# A nanobody against a Sphingomonas DUF3060 protein

The starting design is a 125-residue nanobody (VHH) that sits against a row of strands and adjoining loops on a DUF3060 domain-containing protein from Sphingomonas. All structures and outcomes here are computational predictions, plausible but not verified by experiment.

Target sequence: MHDFRKLAVMILAPIAASWALPAQAQTEFSGAGENSEIDCNGGTVQVEGASNTLTIRGACTGLNLTGAGNRIVIDLATKSTIQVEGADNQIRWRAPGEARPRISMTGAGNRIMREK

Starting nanobody: QVQLVESGGGVVQPGRSLRLSCAASGSISSRGVMGWYRQAPGKQRELVASILLSSDKTNYADSVKGRFTISRDNSKNTMYLQMNSLKPEDTAVYYCYANLRGRGPSGGYGWYDYWGQGTQVTVSS

Modelled complex:
């Protein structure tokens, strides 16, 4: 009786399902004129804003940027994507070895380049 | 799809004020960026003021801080740029800009940018 109930309670720590960290799967940033550091913790980052300067770390699997005049430096995972919609955004990316992100870019004056 | 139309440009003496308006047609989402760019002859365009639609947070280029104010009137679907203490270096074509969620020119849902046609501001004695 005691052992089965204790095991069932420990197995029923369904709070373990809460270790599924949605924030690690997607990090969101919304700002104007901010200077911030973001840890994507291996996930994707959604950025909406204008004139932000962002340093994004954590071996990110993706960046989705919308807005204008943002400057971003991002650490990417081996398999990653960058999507940009807007104007005059600058993205500098790093990735392991010879890995390159898949890039989709629309709008005017956006620049996406590898940082050395 | 959204169309942006600017008005309020003109020729003024240094030290005077102008108010630019940007009327937006169509439905404006609660998320996105609106703002004002300017471009003087031979220069790169510059984002001079911006407003984040989700929070009304604003930002200004250093060259206009304290002199320019961006604002919105949602009941009129209109954005404004109040330009005080104008200087000759403010002379430029001013463009209304928006990055909004909605259907694009090809019909797909996503985030899209929109530009007005521009309005000339000339500051000279």
């Amino acid at each position: 009786m005691h052992d089965f109930r204790k095991l069932a309670v420990m197995i029923l720590a369904p709070i373990a399902a809460s270790w599924a960290l949605p924030a690690q799967a997607q990090t969101e940033f919304s700002g104007a004129g901010e200077n911030s550091e973001i840890d994507c913790n291996g996930g994707t980052v959604q950025v909406e804003g204008a004139s932000n300067t962002l340093t994004i770390r954590g071996a990110c699997t993706g960046l989705n940027l919308t807005g204008a005049g943002n400057r971003i430096v991002i650490d990417l995972a081996t398999k990653s994507t960058i999507q940009v919609e807007g104007a005059d955004n600058q993205i500098r990316w790093r990735a392991p070895g010879e890995a390159r992100p898949r890039i989709s870019m629309t709008g005017a004056g956006n620049r996406i380049m590898r940082e050395k | 799809q959204v169309q942006l139309v600017e008005s309020g440009g003109g020729v003024v003496q240094p030290g005077r004020s102008l108010r630019l308006s940007c009327a937006a047609s169509g439905s404006i989402s609660s998320r996105g960026v609106m703002g004002w760019y300017r471009q003087a002859p031979g220069k790169q365009r510059e984002l001079v003021a911006s407003i984040l639609l989700s929070s009304d947070k604003t930002n200004y280029a250093d060259s206009v801080k304290g002199r320019f104010t961006i604002s919105r009137d949602n009941s009129k679907n209109t954005m404004y740029l109040q330009m005080n203490s104008l200087k000759p270096e403010d002379t430029a074509v001013y463009y209304c800009y928006a990055n909004l969620r909605g259907r694009g020119p090809s019909g797909g849902y996503g985030w899209y940018d929109y530009w007005g046609q521009g309005t000339q501001v000339t500051v000279s004695s």

Numbering runs sequentially along each chain, not by an antibody scheme. The target's site is rich in glycine and alanine, interspersed with acidic residues. Binder R31, R45 and K57 form salt bridges with target E48, D88 and E34, respectively, while binder V33, L47, L52 and Y97 rest on the small residues.

Each trial mutates the baseline, the best design so far, and is compared with it.

## Trial 1: L52F + N59S + Y97W + N99S

In CDR2, L52 touches target S30, G31 and E48, and N59 touches target A32 and G33. In CDR3, Y97 covers target A68 and A87, and N99 hydrogen-bonds to the target's G67 backbone.

The calculation strongly disfavors the combination and finds no reliable placement for it. Enlarging two side chains while shortening two others may spoil the fit to a flat surface.

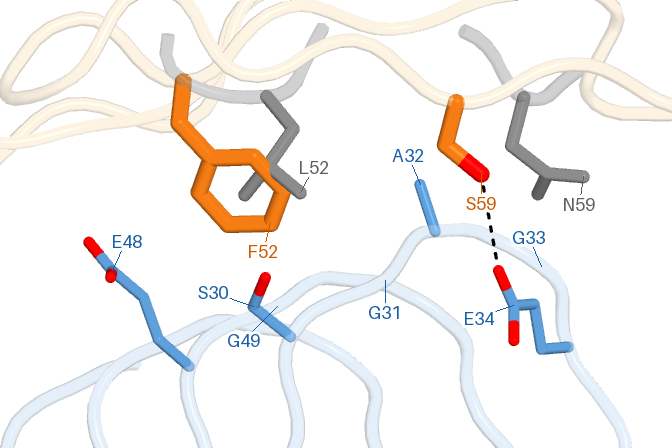
L52F and N59S near target S30–E34, E48 and G49, with old side chains in gray, new ones in orange and target residues in blue. Dashes in these pictures mark polar contacts in a single prediction; the description keeps to bonds found in a majority of the models.

## Trial 2: R31Y + D113E

R31 in CDR1 pairs with target E48. D113 in CDR3 lies on target G86, close to the like charge of target E85.

The modelled interaction gets much weaker, and the binding geometry becomes uncertain. Tyrosine cannot keep the salt bridge, and glutamate retains a negative charge, so either mutation could contribute.

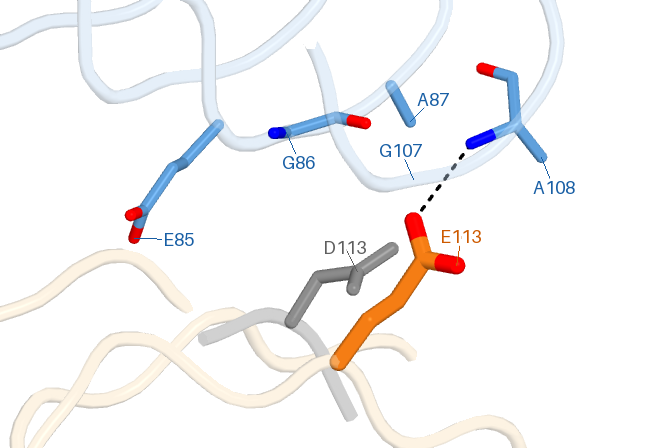
D113E beside target E85, G86 and A87.

## Trial 3: S50P + Y112S

S50 in CDR2 grazes target A50, and Y112 in CDR3 grazes target E85.

The pair is favored by the calculation and becomes the baseline. P50 sits against target A50, while S112 makes no lasting contact. Binder L52 trades target S30 and E48 for G49. Proline's nonpolar ring plausibly suits the alanine methyl group, though the mutations are not tested separately.

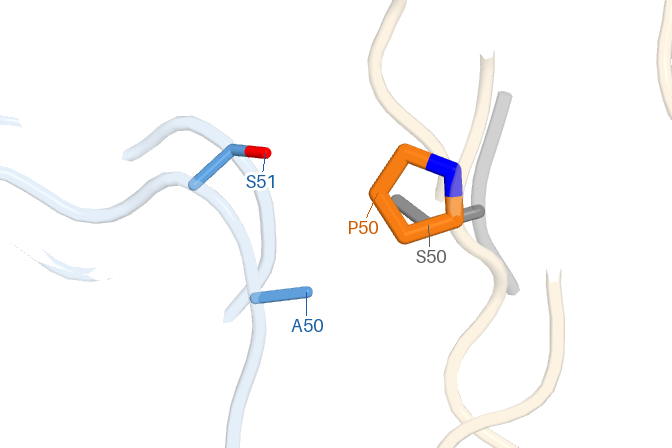
S50P next to target A50 and S51.

## Trial 4: G108Y + W111Y

Both positions are in CDR3. G108 has no stable target contact, whereas W111 lies over target T66 and E85 and makes a backbone hydrogen bond with E85.

The modelled interaction gets stronger, and both mutations are kept. Y111 preserves those contacts and also reaches target E48, with a hydrogen bond that may explain the gain. Y108 stays off the target, so any contribution from it is probably indirect.

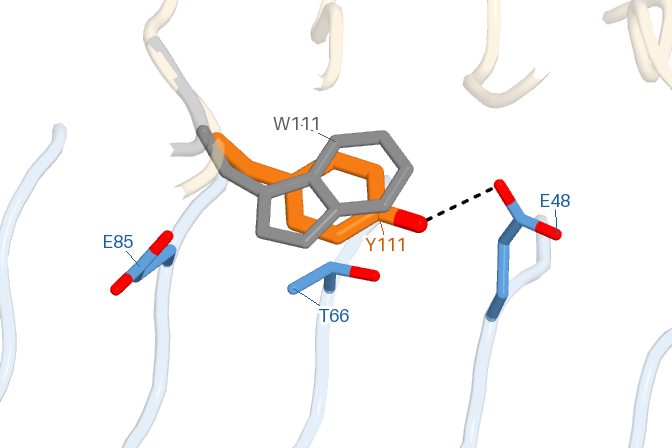
W111Y among target E48, T66 and E85.

## Trial 5: T58Y + Y111T

T58 in CDR2 only brushes target A32. Y111 spans target E48, T66 and E85.

The calculation disfavors this variant. Y58 remains peripheral, T111 touches only target E85, and neighboring contacts rearrange. Threonine is probably too short to cover the area that an aromatic ring does.

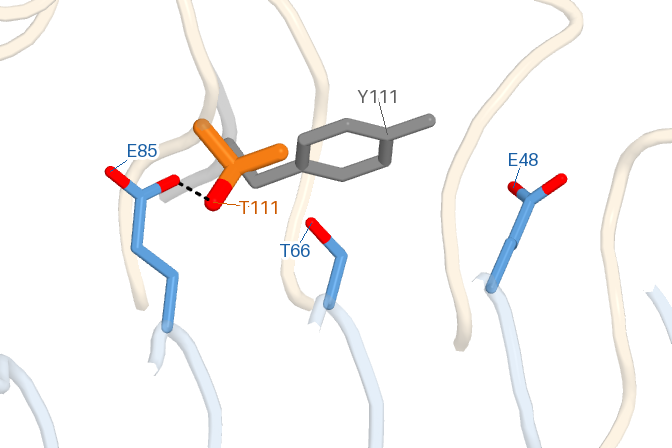
Y111T with target E48, T66 and E85.

## Trial 6: K57L + D113Q

K57 in CDR2 forms the salt bridge with target E34, and D113 rests on target G86.

Predicted binding is much weaker. L57 merely skims target S30–A32, Q113 still touches target G86, and binder R45 loses its hydrogen bond to the target's A108 backbone. The missing salt bridge is a likely cost.

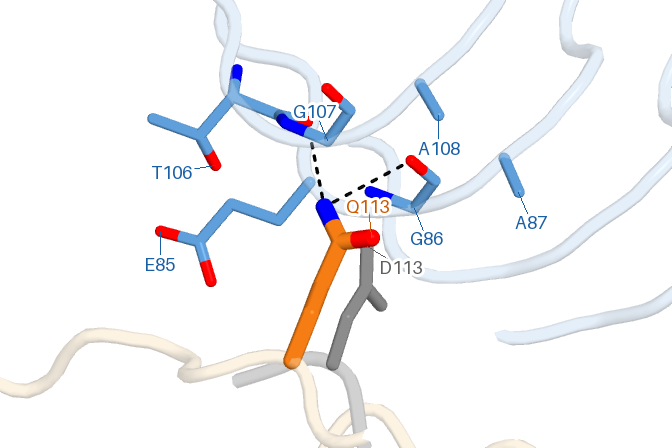
D113Q near target E85–A87 and T106–A108.

## Trial 7: T58P

T58 has only marginal contact with target A32.

Proline strengthens the modelled interaction and joins the baseline. Its own contact is just as marginal, but binder V33 now reaches target A50, and binder L52 returns from target G49 to S30 and E48. Proline restricts the backbone, so it may act by repositioning its neighbors.

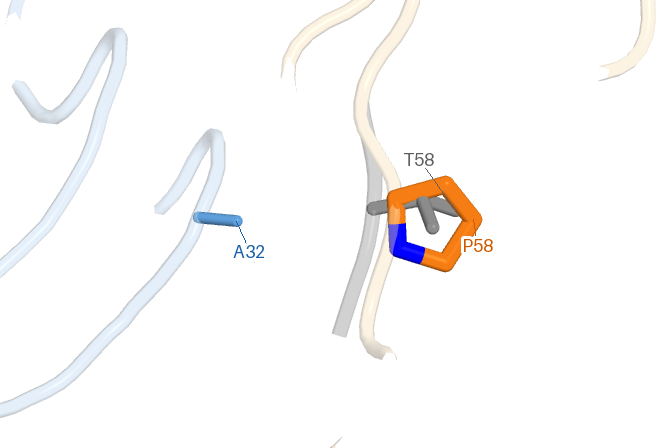
T58P beside target A32.

## Trial 8: P50M + N59L + Y97G + G110Y

P50 meets target A50, N59 meets target A32 and G33, and Y97 covers target A68 and A87. G110 in CDR3 lightly touches target E85.

This set is heavily disfavored, and the model cannot dock it convincingly. Removing the ring at 97 could leave a gap, while added bulk at 50 or 110 could crowd the interface.

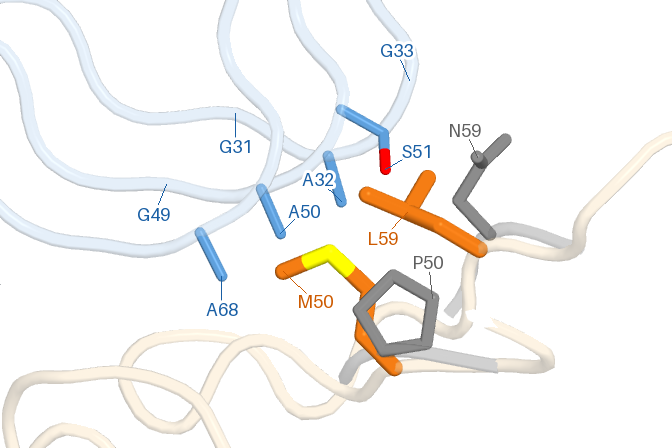
N59L and P50M overlaid on the baseline's pose, near target G31–G33, G49–S51 and A68.

## Trial 9: S54R + P58T + N99V + D113H

In CDR2, S54 skims target S30 and E48, and P58 skims target A32. N99 hydrogen-bonds to the backbone of target G67 and E85, and D113 touches target G86.

The modelled interaction gets stronger, making this the baseline and returning position 58 to threonine. V99 nestles against target T66, G67, E85 and G86. H113 hydrogen-bonds to target E85 and extends over G86 and T106, while R54 and T58 stay peripheral. Binder K57 adds a hydrogen bond to the target's S30 backbone. A snug fit at 99 and a donor replacing an acid at 113 are plausible reasons, though neither is isolated.

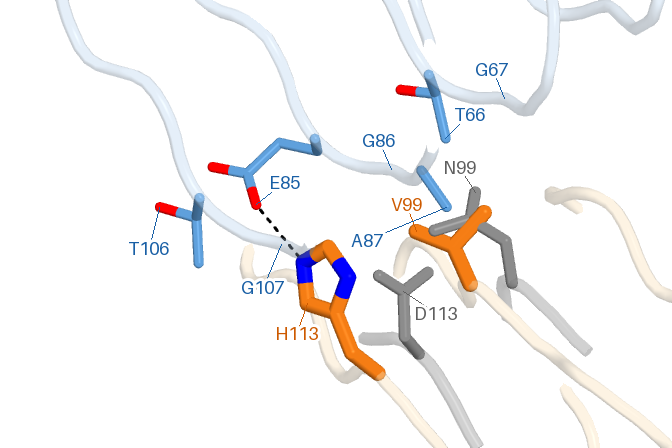
N99V and D113H with target T66, G67, E85, G86 and T106.

## Trial 10: P50L + K57V + Y97I + V99Q

P50 rests on target A50, and K57 engages target S30 and E34. Y97 lies on target A87 and hydrogen-bonds to its backbone. V99 covers target T66, G67, E85 and G86.

The variant fares far worse in the calculation, with no dependable binding mode. The side chains at 57 and 97 both lose their polar groups, which may account for part of this.

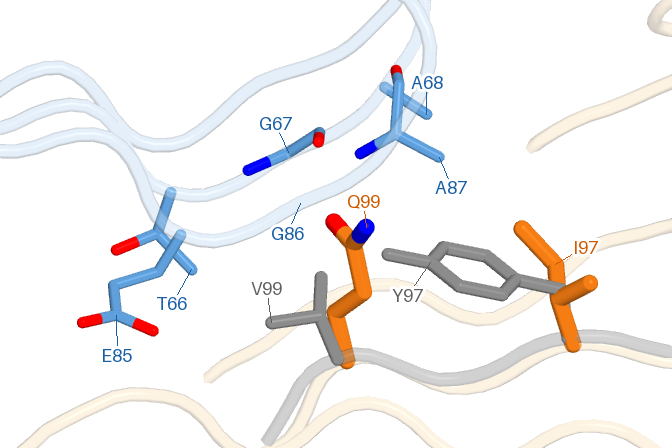
V99Q and Y97I overlaid on the baseline's pose, near target T66–A68 and E85–A87.

## Trial 11: R31P + V99I + R101L + Y111F

R31 lies against target E48, and R101 in CDR3 grazes target Q46. V99 and Y111 both touch target T66 and E85, with V99 also on G67 and G86.

The modelled interaction weakens sharply. P31 hardly reaches target E48, L101 has no persistent contact, and I99 keeps only target G67 and G86. F111 retains the tyrosine's contacts. A poorer fit at 99 and the loss of two positive charges facing an acidic target are possible causes.

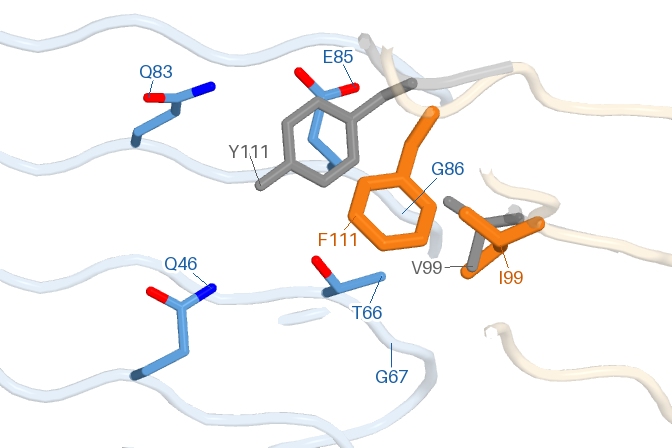
V99I and Y111F around target T66, G67, E85 and G86.

## Trial 12: Y97K + V99K

Y97 sits on target A87, and V99 on the patch formed by target T66, G67, E85 and G86.

The calculation strongly disfavors the lysines and leaves the complex poorly defined. Despite nearby acids, these positions face largely small, uncharged residues, where burying charged side chains is probably costly.

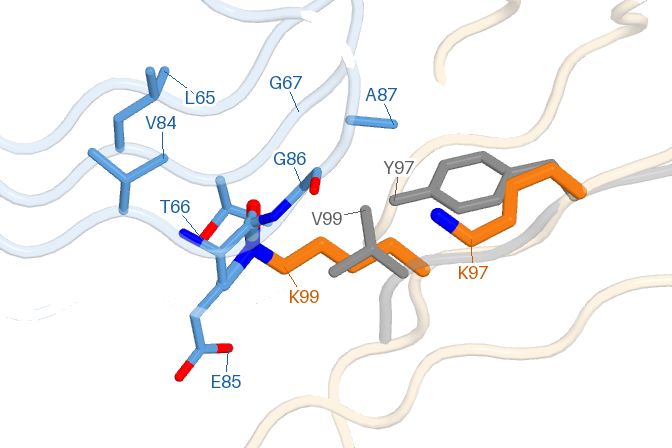
V99K and Y97K near target T66, G67 and E85–A87.

## Trial 13: G32A + V33L + V99N + R101K

In CDR1, G32 makes a backbone hydrogen bond with target E48, and V33 touches target G49 and G67. V99 occupies its patch at target T66, G67, E85 and G86, and R101 brushes target Q46.

Predicted binding gets weaker. Binder A32 touches target E48 without the hydrogen bond, L33 keeps the valine's contacts, N99 touches only target T66, and K101 makes no stable contact. A new salt bridge from binder R54 to target E48 apparently does not offset the losses.

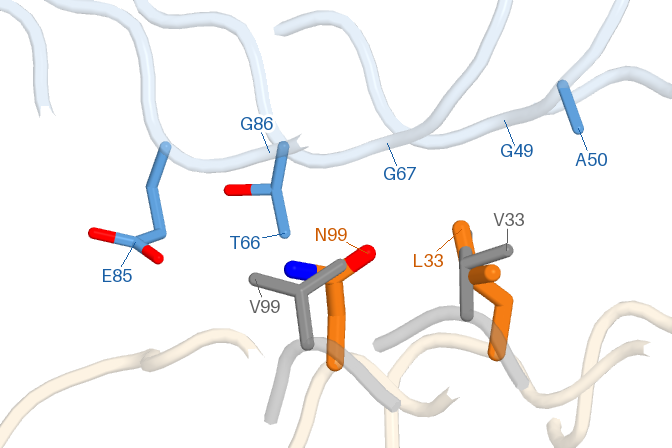
V99N and V33L near target G49, T66, G67, E85 and G86.

## Trial 14: G32P + K57M + Y97W + V99L

G32 hydrogen-bonds to target E48, K57 to target S30 and Y97 to target A87. K57 also pairs with target E34, and V99 lies between target G67 and G86.

The modelled interaction is far weaker. P32, M57 and W97 touch the target but make none of those polar bonds, and L99 only skims the valine's patch. Nonpolar contact seems a poor substitute for these bonds.

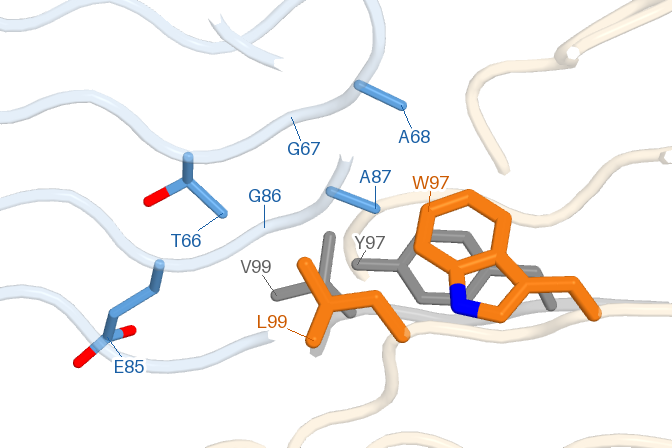
V99L and Y97W beside target T66–A68 and E85–A87.

## Trial 15: G32A + K57Q + Y111E + H113D

G32 bonds with target E48, and K57 with target S30 and E34. Y111 covers target T66 and E85, while H113 hydrogen-bonds to E85 and touches target G86 and T106.

This combination is strongly disfavored by the calculation, and the nanobody shifts on the target. Binder A32 and E111 make no lasting contact, and D113 touches only target G107. Q57 hydrogen-bonds to target S30 but loses the salt bridge. Repulsion between the new acids and target E85 is a likely contributor.

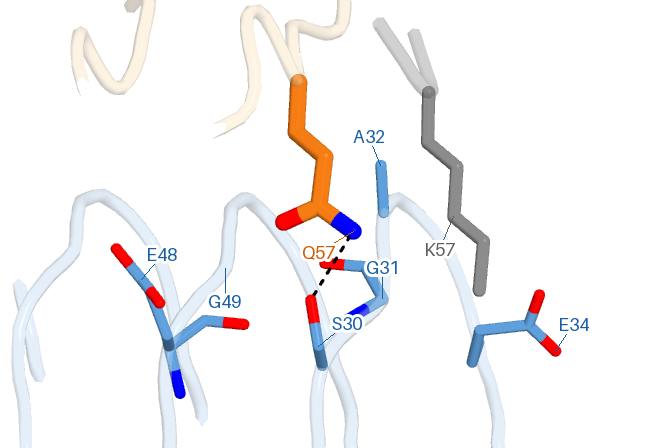
K57Q near target S30, G31, A32 and E34.

## The resulting design

The design from trial 9 is the best overall, with a confidently modelled interface and much stronger predicted binding than the start. It carries S50P + S54R + N99V + G108Y + W111Y + Y112S + D113H.

Final sequence: QVQLVESGGGVVQPGRSLRLSCAASGSISSRGVMGWYRQAPGKQRELVAPILLRSDKTNYADSVKGRFTISRDNSKNTMYLQMNSLKPEDTAVYYCYAVLRGRGPSGYYGYSHYWGQGTQVTVSS

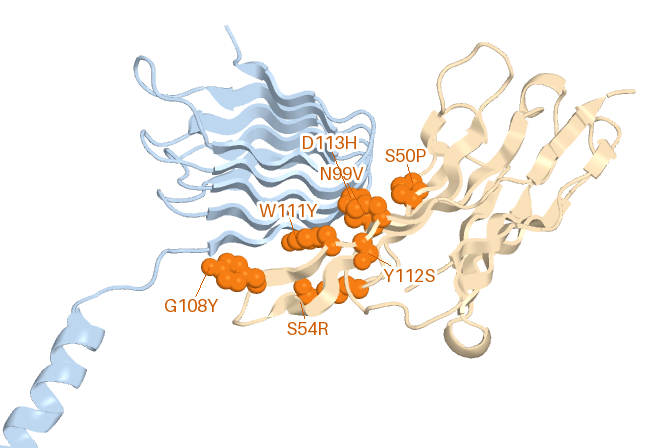
The final complex, with the target in pale blue, the binder in pale orange and side chains that differ from the start as orange spheres.

## What this target wants from a binder

The predictions favor positive charges and hydrogen-bond donors facing the target's acids: binder K57 at E34, R31 and the G32 backbone at E48, Y37 and R45 at D88, and H113 at E85. Y37 and R45 are never varied, so their role is inferred from contacts alone.

Over the target's flat patches, the calculation favors compact nonpolar side chains, with binder P50 on A50, V33 and L52 around G49, and V99 across G67 and G86. Tyrosines suit binder position 97, over target A87, and position 111, over target T66 and E85.

Designs tend to fare worse in the model when they replace G32, K57 or Y97, put acids near target E85, shrink the ring at 111, or give position 99 a longer or charged side chain. These preferences come from combined mutations, so each is tentative on its own.